# Designing a minibinder against a DUF4240 domain

A tryptophan in a helix near the C-terminus is the most distinctive residue of this site on a DUF4240 domain-containing protein from Thermoactinomycetaceae. The site also takes in strands and loops that mix hydrophobic and acidic side chains. All structures are computed, and each change in binding is a model's estimate from the predicted interface, never a measurement.

Target sequence: MLAEWLITEYEQNGHLAAEGEVYLPVSAIHEFVKDCVDLNIAIIGLDYVLKQDENFYIRLNSLDCSEILASFTDWNSLVEYCNHIVLSNIEGEQTSENMEYFIPIMIEEFNWRISHLL

Starting binder, 76 residues: MSYREFSDLTGFKLPPGLETEEFRKVKKEYFELVKKAKKKGDFLSEEEARPIRKLRREVIKLELEIARKKREEEER

In silico complex, binder last:
Amino acid sequence: MLAEWLITEYEQNGHLAAEGEVYLPVSAIHEFVKDCVDLNIAIIGLDYVLKQDENFYIRLNSLDCSEILASFTDWNSLVEYCNHIVLSNIEGEQTSENMEYFIPIMIEEFNWRISHLL
Amino acid sequence: MSYREFSDLTGFKLPPGLETEEFRKVKKEYFELVKKAKKKGDFLSEEEARPIRKLRREVIKLELEIARKKREEEER
Repeated sequence: MLAEWLITEYEQNGHLAAEGEVYLPVSAIHEFVKDCVDLNIAIIGLDYVLKQDENFYIRLNSLDCSEILASFTDWNSLVEYCNHIVLSNIEGEQTSENMEYFIPIMIEEFNWRISHLL
Repeated sequence: MSYREFSDLTGFKLPPGLETEEFRKVKKEYFELVKKAKKKGDFLSEEEARPIRKLRREVIKLELEIARKKREEEER
């Protein structure tokens, strides 16, 4: 899974949550989106995470592109559209000084072609 | 972006018969929970968020199935 491997490349400055999920550093979000574009991975959702003392708080659904998946018949077009929306979302969220991490929701072409494998 | 936002911007509507009543119910439940959470002040504890994020994964699985069925119908 390219997406799982990509997450591990950012883990060092991230946070490994109790359930094994990695919260990625917001400082890397633009580089991460570029990597997804280069690897043909679609980012279909983003949550942001505030760390306050020893606790983590999640801002759900800063981005959710899942509902438009049926609008595409071409994977490359889907990736381009979704990841472009992600970049626009990041621009709107950059004014929040308290967000330290993000959580991407990603799909690869095989997920989109064979939905039962997600 | 929500379905409503995407539909309003592009005019897209799901083809008849691809979306089940159960799927609409799950989607409605998910979006109502997110809406309530945002009214509370934008942030949830990890424990509060866990069931909502789990339901989102179910919604995504259903959206992928609808997308696959649409492509199969168009391929003939």

The binder has an N-terminal loop and two helices with a short strand between them. That strand pairs with the target's backbone at Ile58, while the second helix runs across the site to target Trp112. Swaps always refer to the binder. Each design is built on, and compared with, the working design, which is the best one so far.

## p.Phe43Gln and p.Leu44Ile

Together, p.Phe43Gln and p.Leu44Ile leave predicted affinity about the same, so the starting binder remains the working design. Phe43 rests against target Leu50, Tyr57 and Arg59, which glutamine only grazes. Ile44 preserves both the backbone hydrogen bond to target Ile58 and the packing against Leu60. A new backbone bond between binder Glu46 and target Phe56 may offset the lost ring.

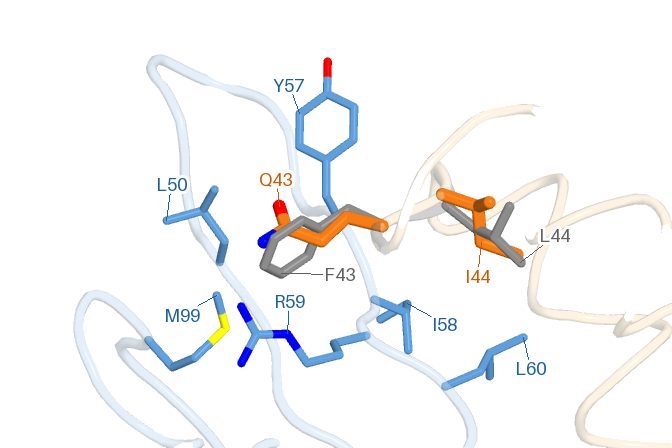
p.Phe43Gln and p.Leu44Ile near target Leu50, Tyr57, Ile58 and Leu60, with old side chains gray, new ones orange and target residues blue. Each close-up shows one of several predicted models, with close polar atoms joined by dashes; only those that persist from model to model count as bonds in the text.

## p.Phe12Asp and p.Glu46Gln

The predicted effect of p.Phe12Asp with p.Glu46Gln is neutral, and neither is kept. Asp12 gives up phenylalanine's contact with target Ser71. Gln46 still hydrogen-bonds to target Tyr23 and lies against Phe56, suggesting that an amide can stand in for the carboxylate here.

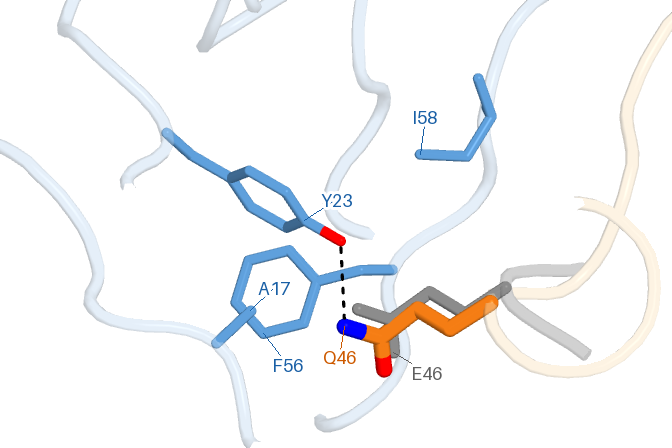
p.Glu46Gln beside target Tyr23 and Phe56.

## p.Phe6Lys and p.Phe31Tyr

The pair p.Phe6Lys and p.Phe31Tyr is expected to enhance affinity, and both enter the working design. Phe6 lies against target Ile68 and Tyr81, whereas Lys6 sits by the polar Asn61. Tyr31 loses a faint contact with target Glu67. The benefit may be indirect: binder Arg56 gains a salt bridge to target Asp64 and a hydrogen bond to the Leu63 backbone.

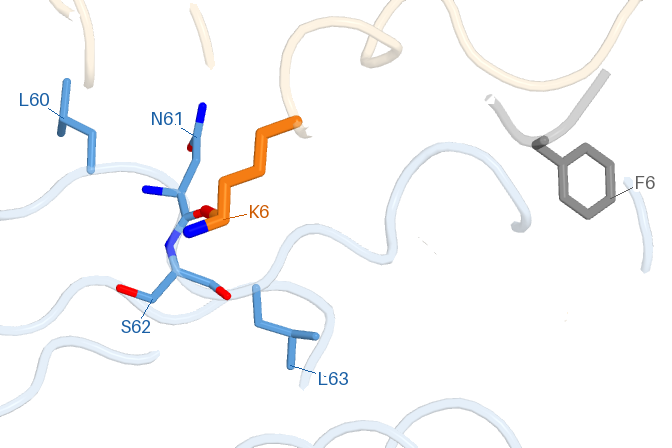
p.Phe6Lys near target Asn61, with the old binder laid onto the new pose.

## p.Arg56Phe and p.Arg57Tyr

With p.Arg56Phe and p.Arg57Tyr, the predicted effect is negative, and both are dropped. Arg56 bridges target Asp47 and Asp64 and hydrogen-bonds to Asn61 and the Leu63 backbone. Phenylalanine can do none of this and keeps only the contact with target Ile105. The pose shifts, and Tyr57's new hydrogen bond to target Glu21 apparently cannot compensate.

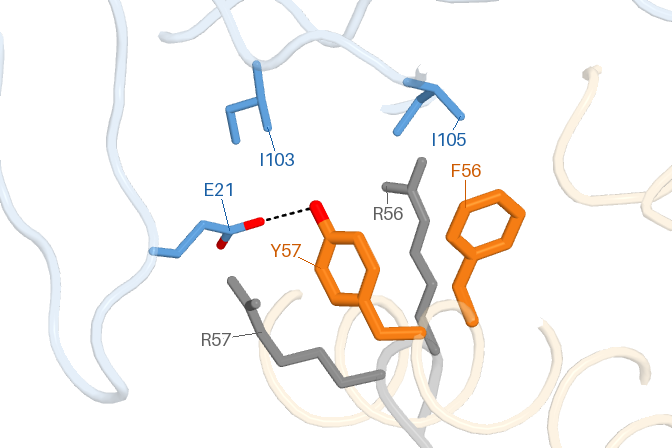
p.Arg56Phe and p.Arg57Tyr near target Glu21 and Ile105, with the old binder laid onto the new pose.

## p.Arg56Gln and p.Ile60Val

Combining p.Arg56Gln with p.Ile60Val is expected to reduce affinity sharply, so the working design stands. Glutamine is polar but shorter than arginine and uncharged, and it merely lies against target Ile105. One helical turn away, the smaller Val60 loses isoleucine's contacts with target Ile44, Ser66 and Ile105. The binder shifts, probably because two neighboring supports weaken at once.

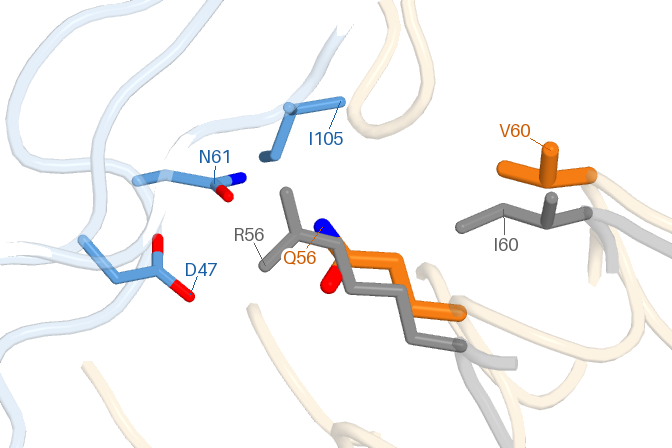
p.Arg56Gln and p.Ile60Val near target Asp47, Asn61 and Ile105, with the old binder laid onto the new pose.

## p.Glu46Arg and p.Leu64Phe

The swaps p.Glu46Arg and p.Leu64Phe have a negative predicted effect and are set aside. Arg46 stays against target Phe56 but loses the hydrogen bond to Tyr23. Phe64 reaches more of the target than leucine does, adding Ile107 and Ser115 to Leu69 and Trp112. Either the lost bond outweighs this packing or the larger ring fits poorly.

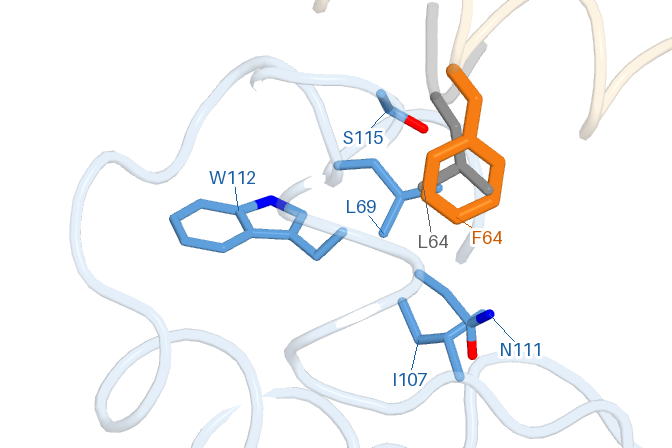
p.Leu64Phe among target Leu69, Ile107, Trp112 and Ser115.

## p.Tyr3Val and p.Leu64Ile

For p.Tyr3Val with p.Leu64Ile, the predicted effect is positive, and the working design takes both. Their own contacts do not explain it. Val3 loses a glancing contact with target Ile85, and Ile64 only brushes target Leu69, Ile107 and Asn111, where leucine packs against Leu69 and Trp112.

The gain may come from the binder's N-terminal loop. Phe12 now meets target Asp64, while the Lys13 backbone and the Leu14 side chain engage target Glu67.

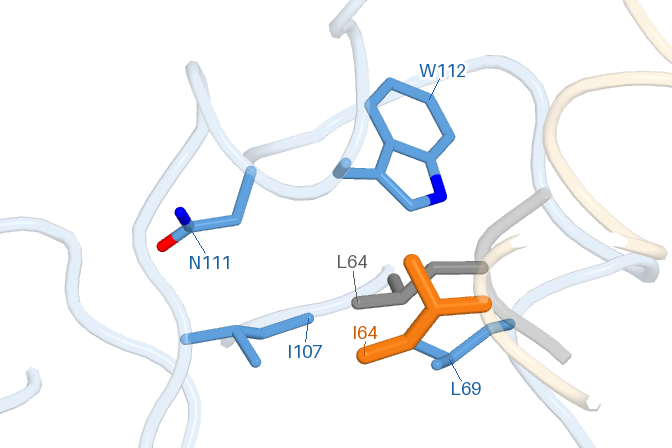
p.Leu64Ile near target Leu69, Ile107, Asn111 and Trp112.

## p.Arg56Asp and p.Lys70Trp

Introducing p.Arg56Asp and p.Lys70Trp is expected to reduce affinity, and neither is retained. Asp56 places a negative charge beside target Asp47 and Asp64, likely turning two salt bridges into repulsion. Trp70 hardly reaches target Ala70, whose backbone accepts a hydrogen bond from lysine. The pose moves, and binder residues 12 to 14 lose their contacts.

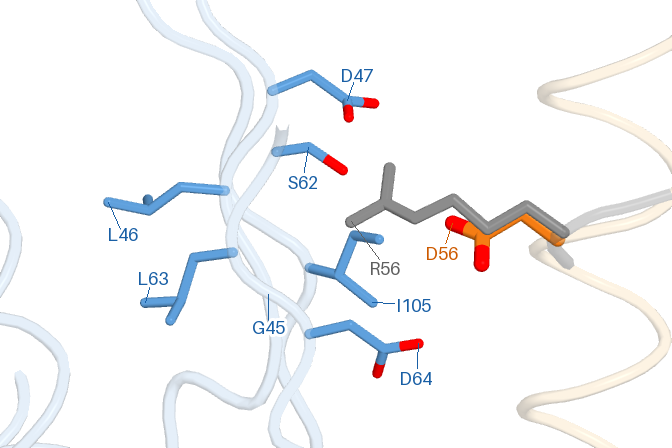
p.Arg56Asp near target Asp47, Ser62 and Asp64.

## p.Leu14Val and p.Glu75Gln

The design carrying p.Leu14Val and p.Glu75Gln has a negative predicted effect and goes no further. Position 75 makes no steady contact in either form, which points toward the loop. Valine seems too short to reach target Glu67 as leucine does, and neighboring Phe12 and Lys13 lose their contacts as well.

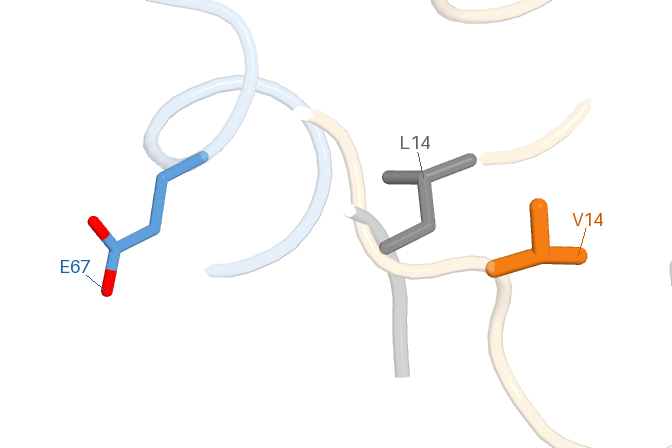
p.Leu14Val beside target Glu67.

## p.Leu18Thr and p.Arg71Ser

A large drop in affinity is expected from p.Leu18Thr with p.Arg71Ser, so both are discarded. Arg71 lies along target Trp112 and hydrogen-bonds to its backbone, and the much shorter serine does neither. Thr18 loses only a light contact with target Ala70. The pose shifts and the loop's contacts at 12 to 14 vanish, consistent with Arg71 anchoring the end of the helix.

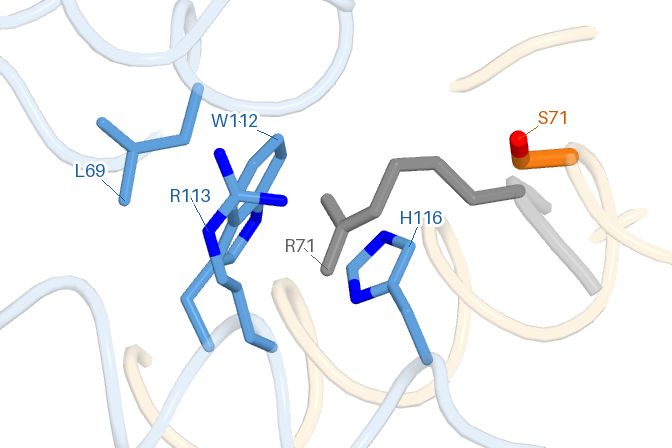
p.Arg71Ser near target Trp112 and Arg113.

## p.Arg53Leu and p.Ile60Tyr

Pairing p.Arg53Leu with p.Ile60Tyr is expected to reduce affinity, leaving the working design unchanged. Leu53 packs against target Asp47 and Ile58 but forfeits arginine's salt bridges to Glu21 and Asp47. Tyr60 adds target Ile44 and Asp64 to isoleucine's contacts with Ser66 and Ile105. Its bulk may disturb binder Arg56, which stops packing against that same Asp64.

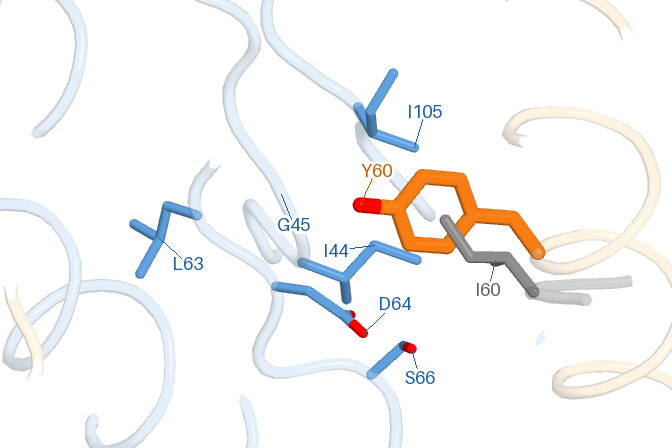
p.Ile60Tyr among target Ile44, Asp64, Ser66 and Ile105.

## p.Lys6Phe and p.Asp42Lys

The predicted effect of p.Lys6Phe and p.Asp42Lys is strongly negative, and neither is carried forward. The restored Phe6 finds no steady partner, whereas lysine skims target Asn61 and Asn89. Lys42 loses the backbone hydrogen bond to target Leu60 and brings a positive charge near Arg59. Either swap could lie behind the shifted pose and the lost loop contacts.

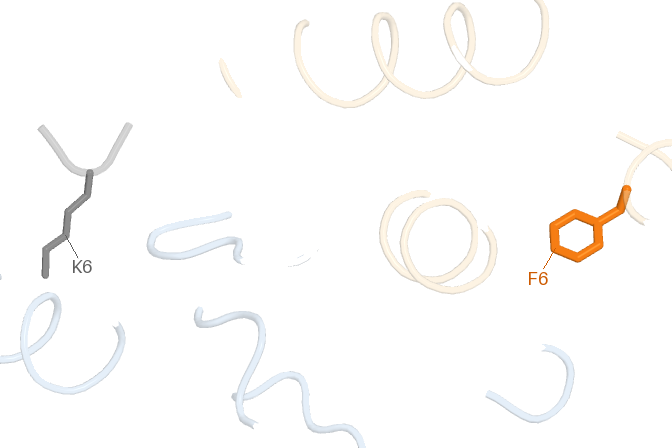
p.Lys6Phe, with the old binder laid onto the new pose and no target residue close enough to draw.

## p.Phe12Leu and p.Leu44His

With p.Phe12Leu and p.Leu44His, affinity is expected to fall, so the working design holds. His44 keeps the backbone bond to target Ile58 and packs against Leu60, so the strand pairing survives. Leu12 moves from target Asp64 to Ile68, and binder Lys13 and Leu14 let go of target Glu67. The displaced loop is a plausible cause.

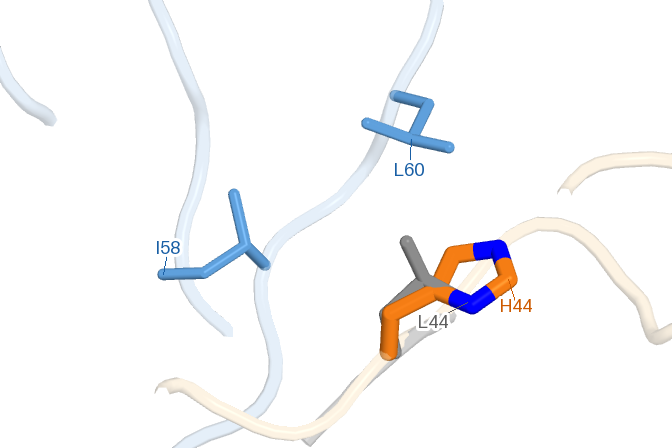
p.Leu44His beside target Ile58 and Leu60.

## p.Lys13Asn and p.Ala49Met

The swaps p.Lys13Asn and p.Ala49Met are expected to enhance affinity, and both join the working design. Asn13 keeps the hydrogen bond to target Glu67, which comes from the binder's backbone. Ala49 touches only target Ile58, while the longer, flexible methionine covers Leu60 too. Binder Ile52 and Arg53 also settle against these two residues, so fuller burial of this hydrophobic patch is a likely contributor.

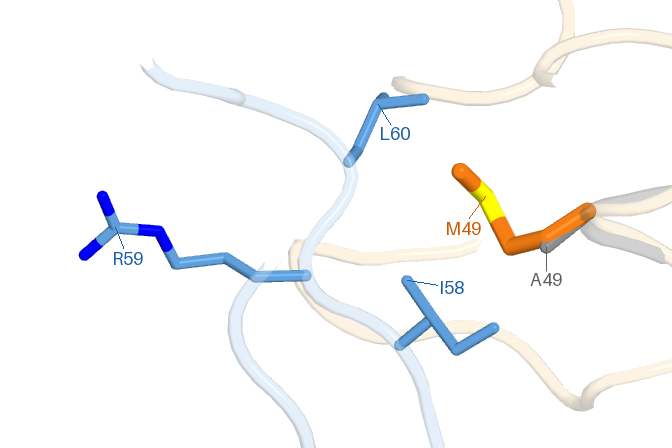
p.Ala49Met against target Ile58 and Leu60.

## p.Phe12Leu and p.Glu46Ile

Together, p.Phe12Leu and p.Glu46Ile have a negative predicted effect and are not adopted. Leu12 loses phenylalanine's packing against target Asp64 and its backbone bond to Glu67, and the neighboring Asn13 bond goes too. Ile46 contacts target Phe56 and Ile58, but its hydrocarbon side chain cannot hydrogen-bond to Tyr23. Both losses may count.

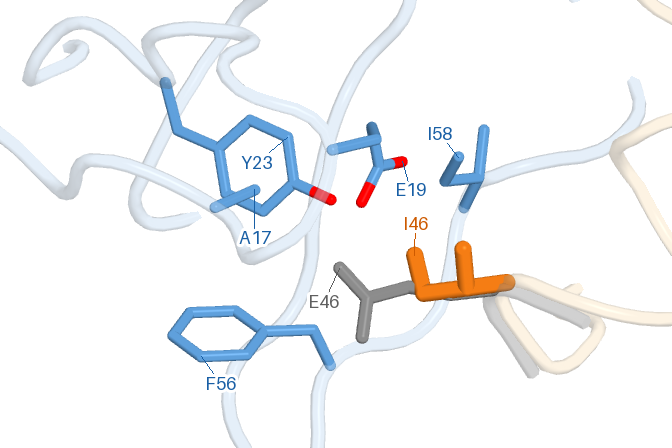
p.Glu46Ile near target Tyr23, Phe56 and Ile58.

## p.Arg4Phe and p.Thr10Ser

Little change in affinity is expected from p.Arg4Phe and p.Thr10Ser, and the working design stays as it is. Position 4 has no steady contact before or after, and Ser10 gives up only a faint one with target Asp64. Both appear peripheral to the interface.

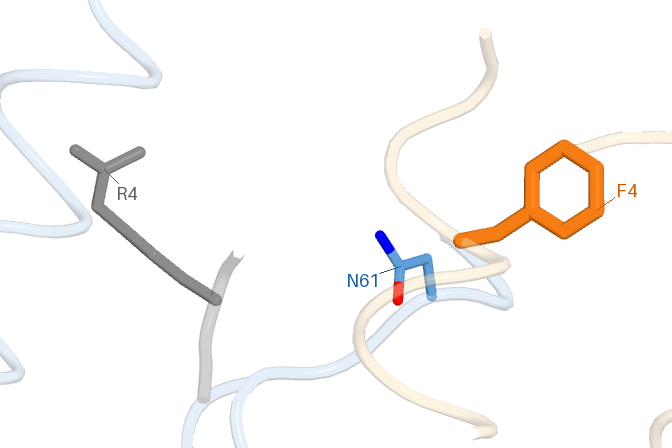
p.Arg4Phe near target Asn61, with the old binder laid onto the new pose.

## p.Tyr30Ser and p.Glu46Lys

For p.Tyr30Ser with p.Glu46Lys, the predicted effect is negative, and both are dropped. Ser30 loses a marginal contact with target Ser62. Lys46 gains a salt bridge to target Glu19 but loses the hydrogen bond to Tyr23. Arginine, isoleucine and lysine all lack that bond and all appear in poorer designs, while glutamine keeps it in a neutral one, suggesting that it matters.

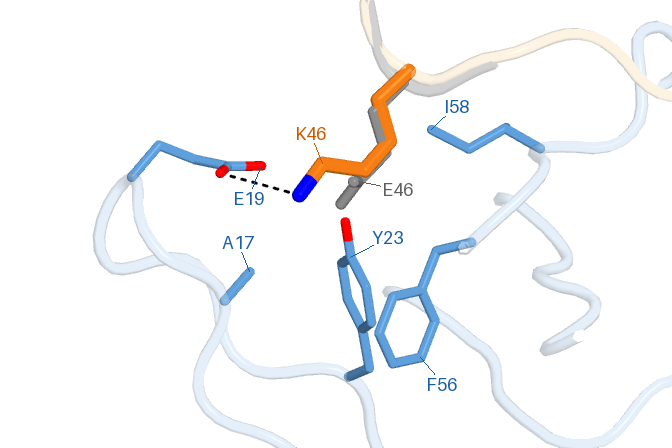
p.Glu46Lys near target Glu19, Tyr23 and Phe56.

## p.Asp42Glu and p.Arg71Trp

The combination of p.Asp42Glu and p.Arg71Trp is expected to reduce affinity and is not kept. Glu42 preserves the backbone bond to target Leu60 and adds contact with Arg59. Trp71 packs against target Thr73 and Trp112 but, like serine, lacks arginine's hydrogen bond to the Trp112 backbone. Binder Arg68 also loses its bond to the target's Asn111 backbone. Packing alone seems an inadequate substitute.

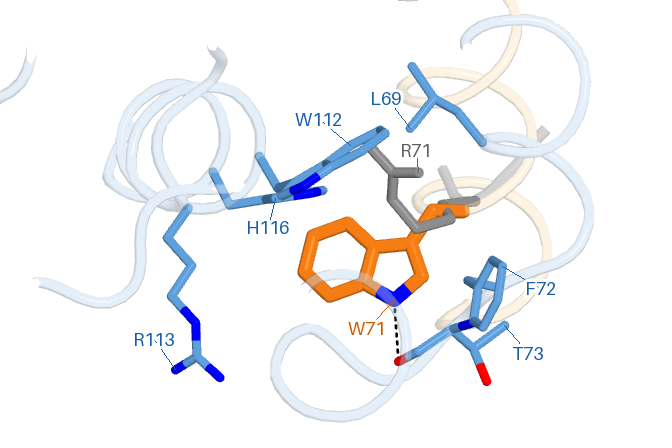
p.Arg71Trp near target Thr73 and Trp112.

## The resulting complex

The best design overall carries p.Tyr3Val, p.Phe6Lys, p.Lys13Asn, p.Phe31Tyr, p.Ala49Met and p.Leu64Ile. It is expected to bind far better than the starting binder, and its interface is modelled with confidence.

Final binder: MSVREKSDLTGFNLPPGLETEEFRKVKKEYYELVKKAKKKGDFLSEEEMRPIRKLRREVIKLEIEIARKKREEEER

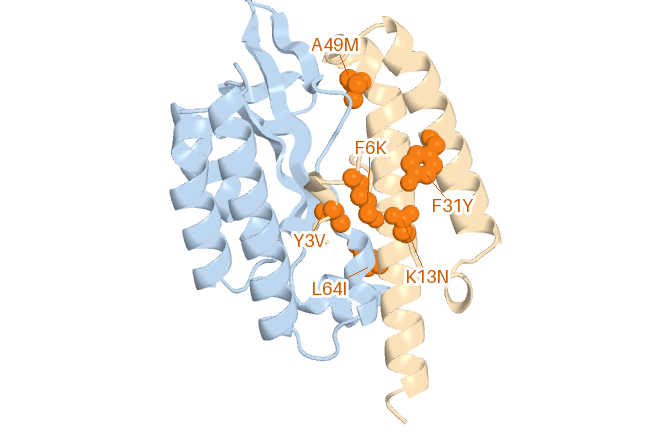
The whole final complex, with the target pale blue, the binder pale orange and side chains that differ from the start as orange spheres.

## What this target wants from a binder

Because the swaps come in pairs, preferences at single positions are inferences. The predictions favor arginines along the binder's second helix. Arg56 bridges target Asp47 and Asp64, Arg53 pairs with target Glu21 and Asp47, and Arg71 holds target Trp112 through both packing and a backbone hydrogen bond.

Around the strand, they favor backbone bonds from binder Asp42 and Leu44 to target Leu60 and Ile58, with a long hydrophobic side chain such as Met49 covering those two residues. Binder position 46 suits glutamate or glutamine, which can hydrogen-bond to target Tyr23. Isoleucine serves at binder positions 60 and 64, and the loop does best with Phe12 and Leu14 against target Asp64 and Glu67.

The predictions argue against replacing those arginines, putting an acid at binder position 56 or a positive charge at 42 or 46, and shrinking the loop's hydrophobic residues once they are engaged. Designs that gain packing while giving up a salt bridge or hydrogen bond repeatedly fare worse in the models.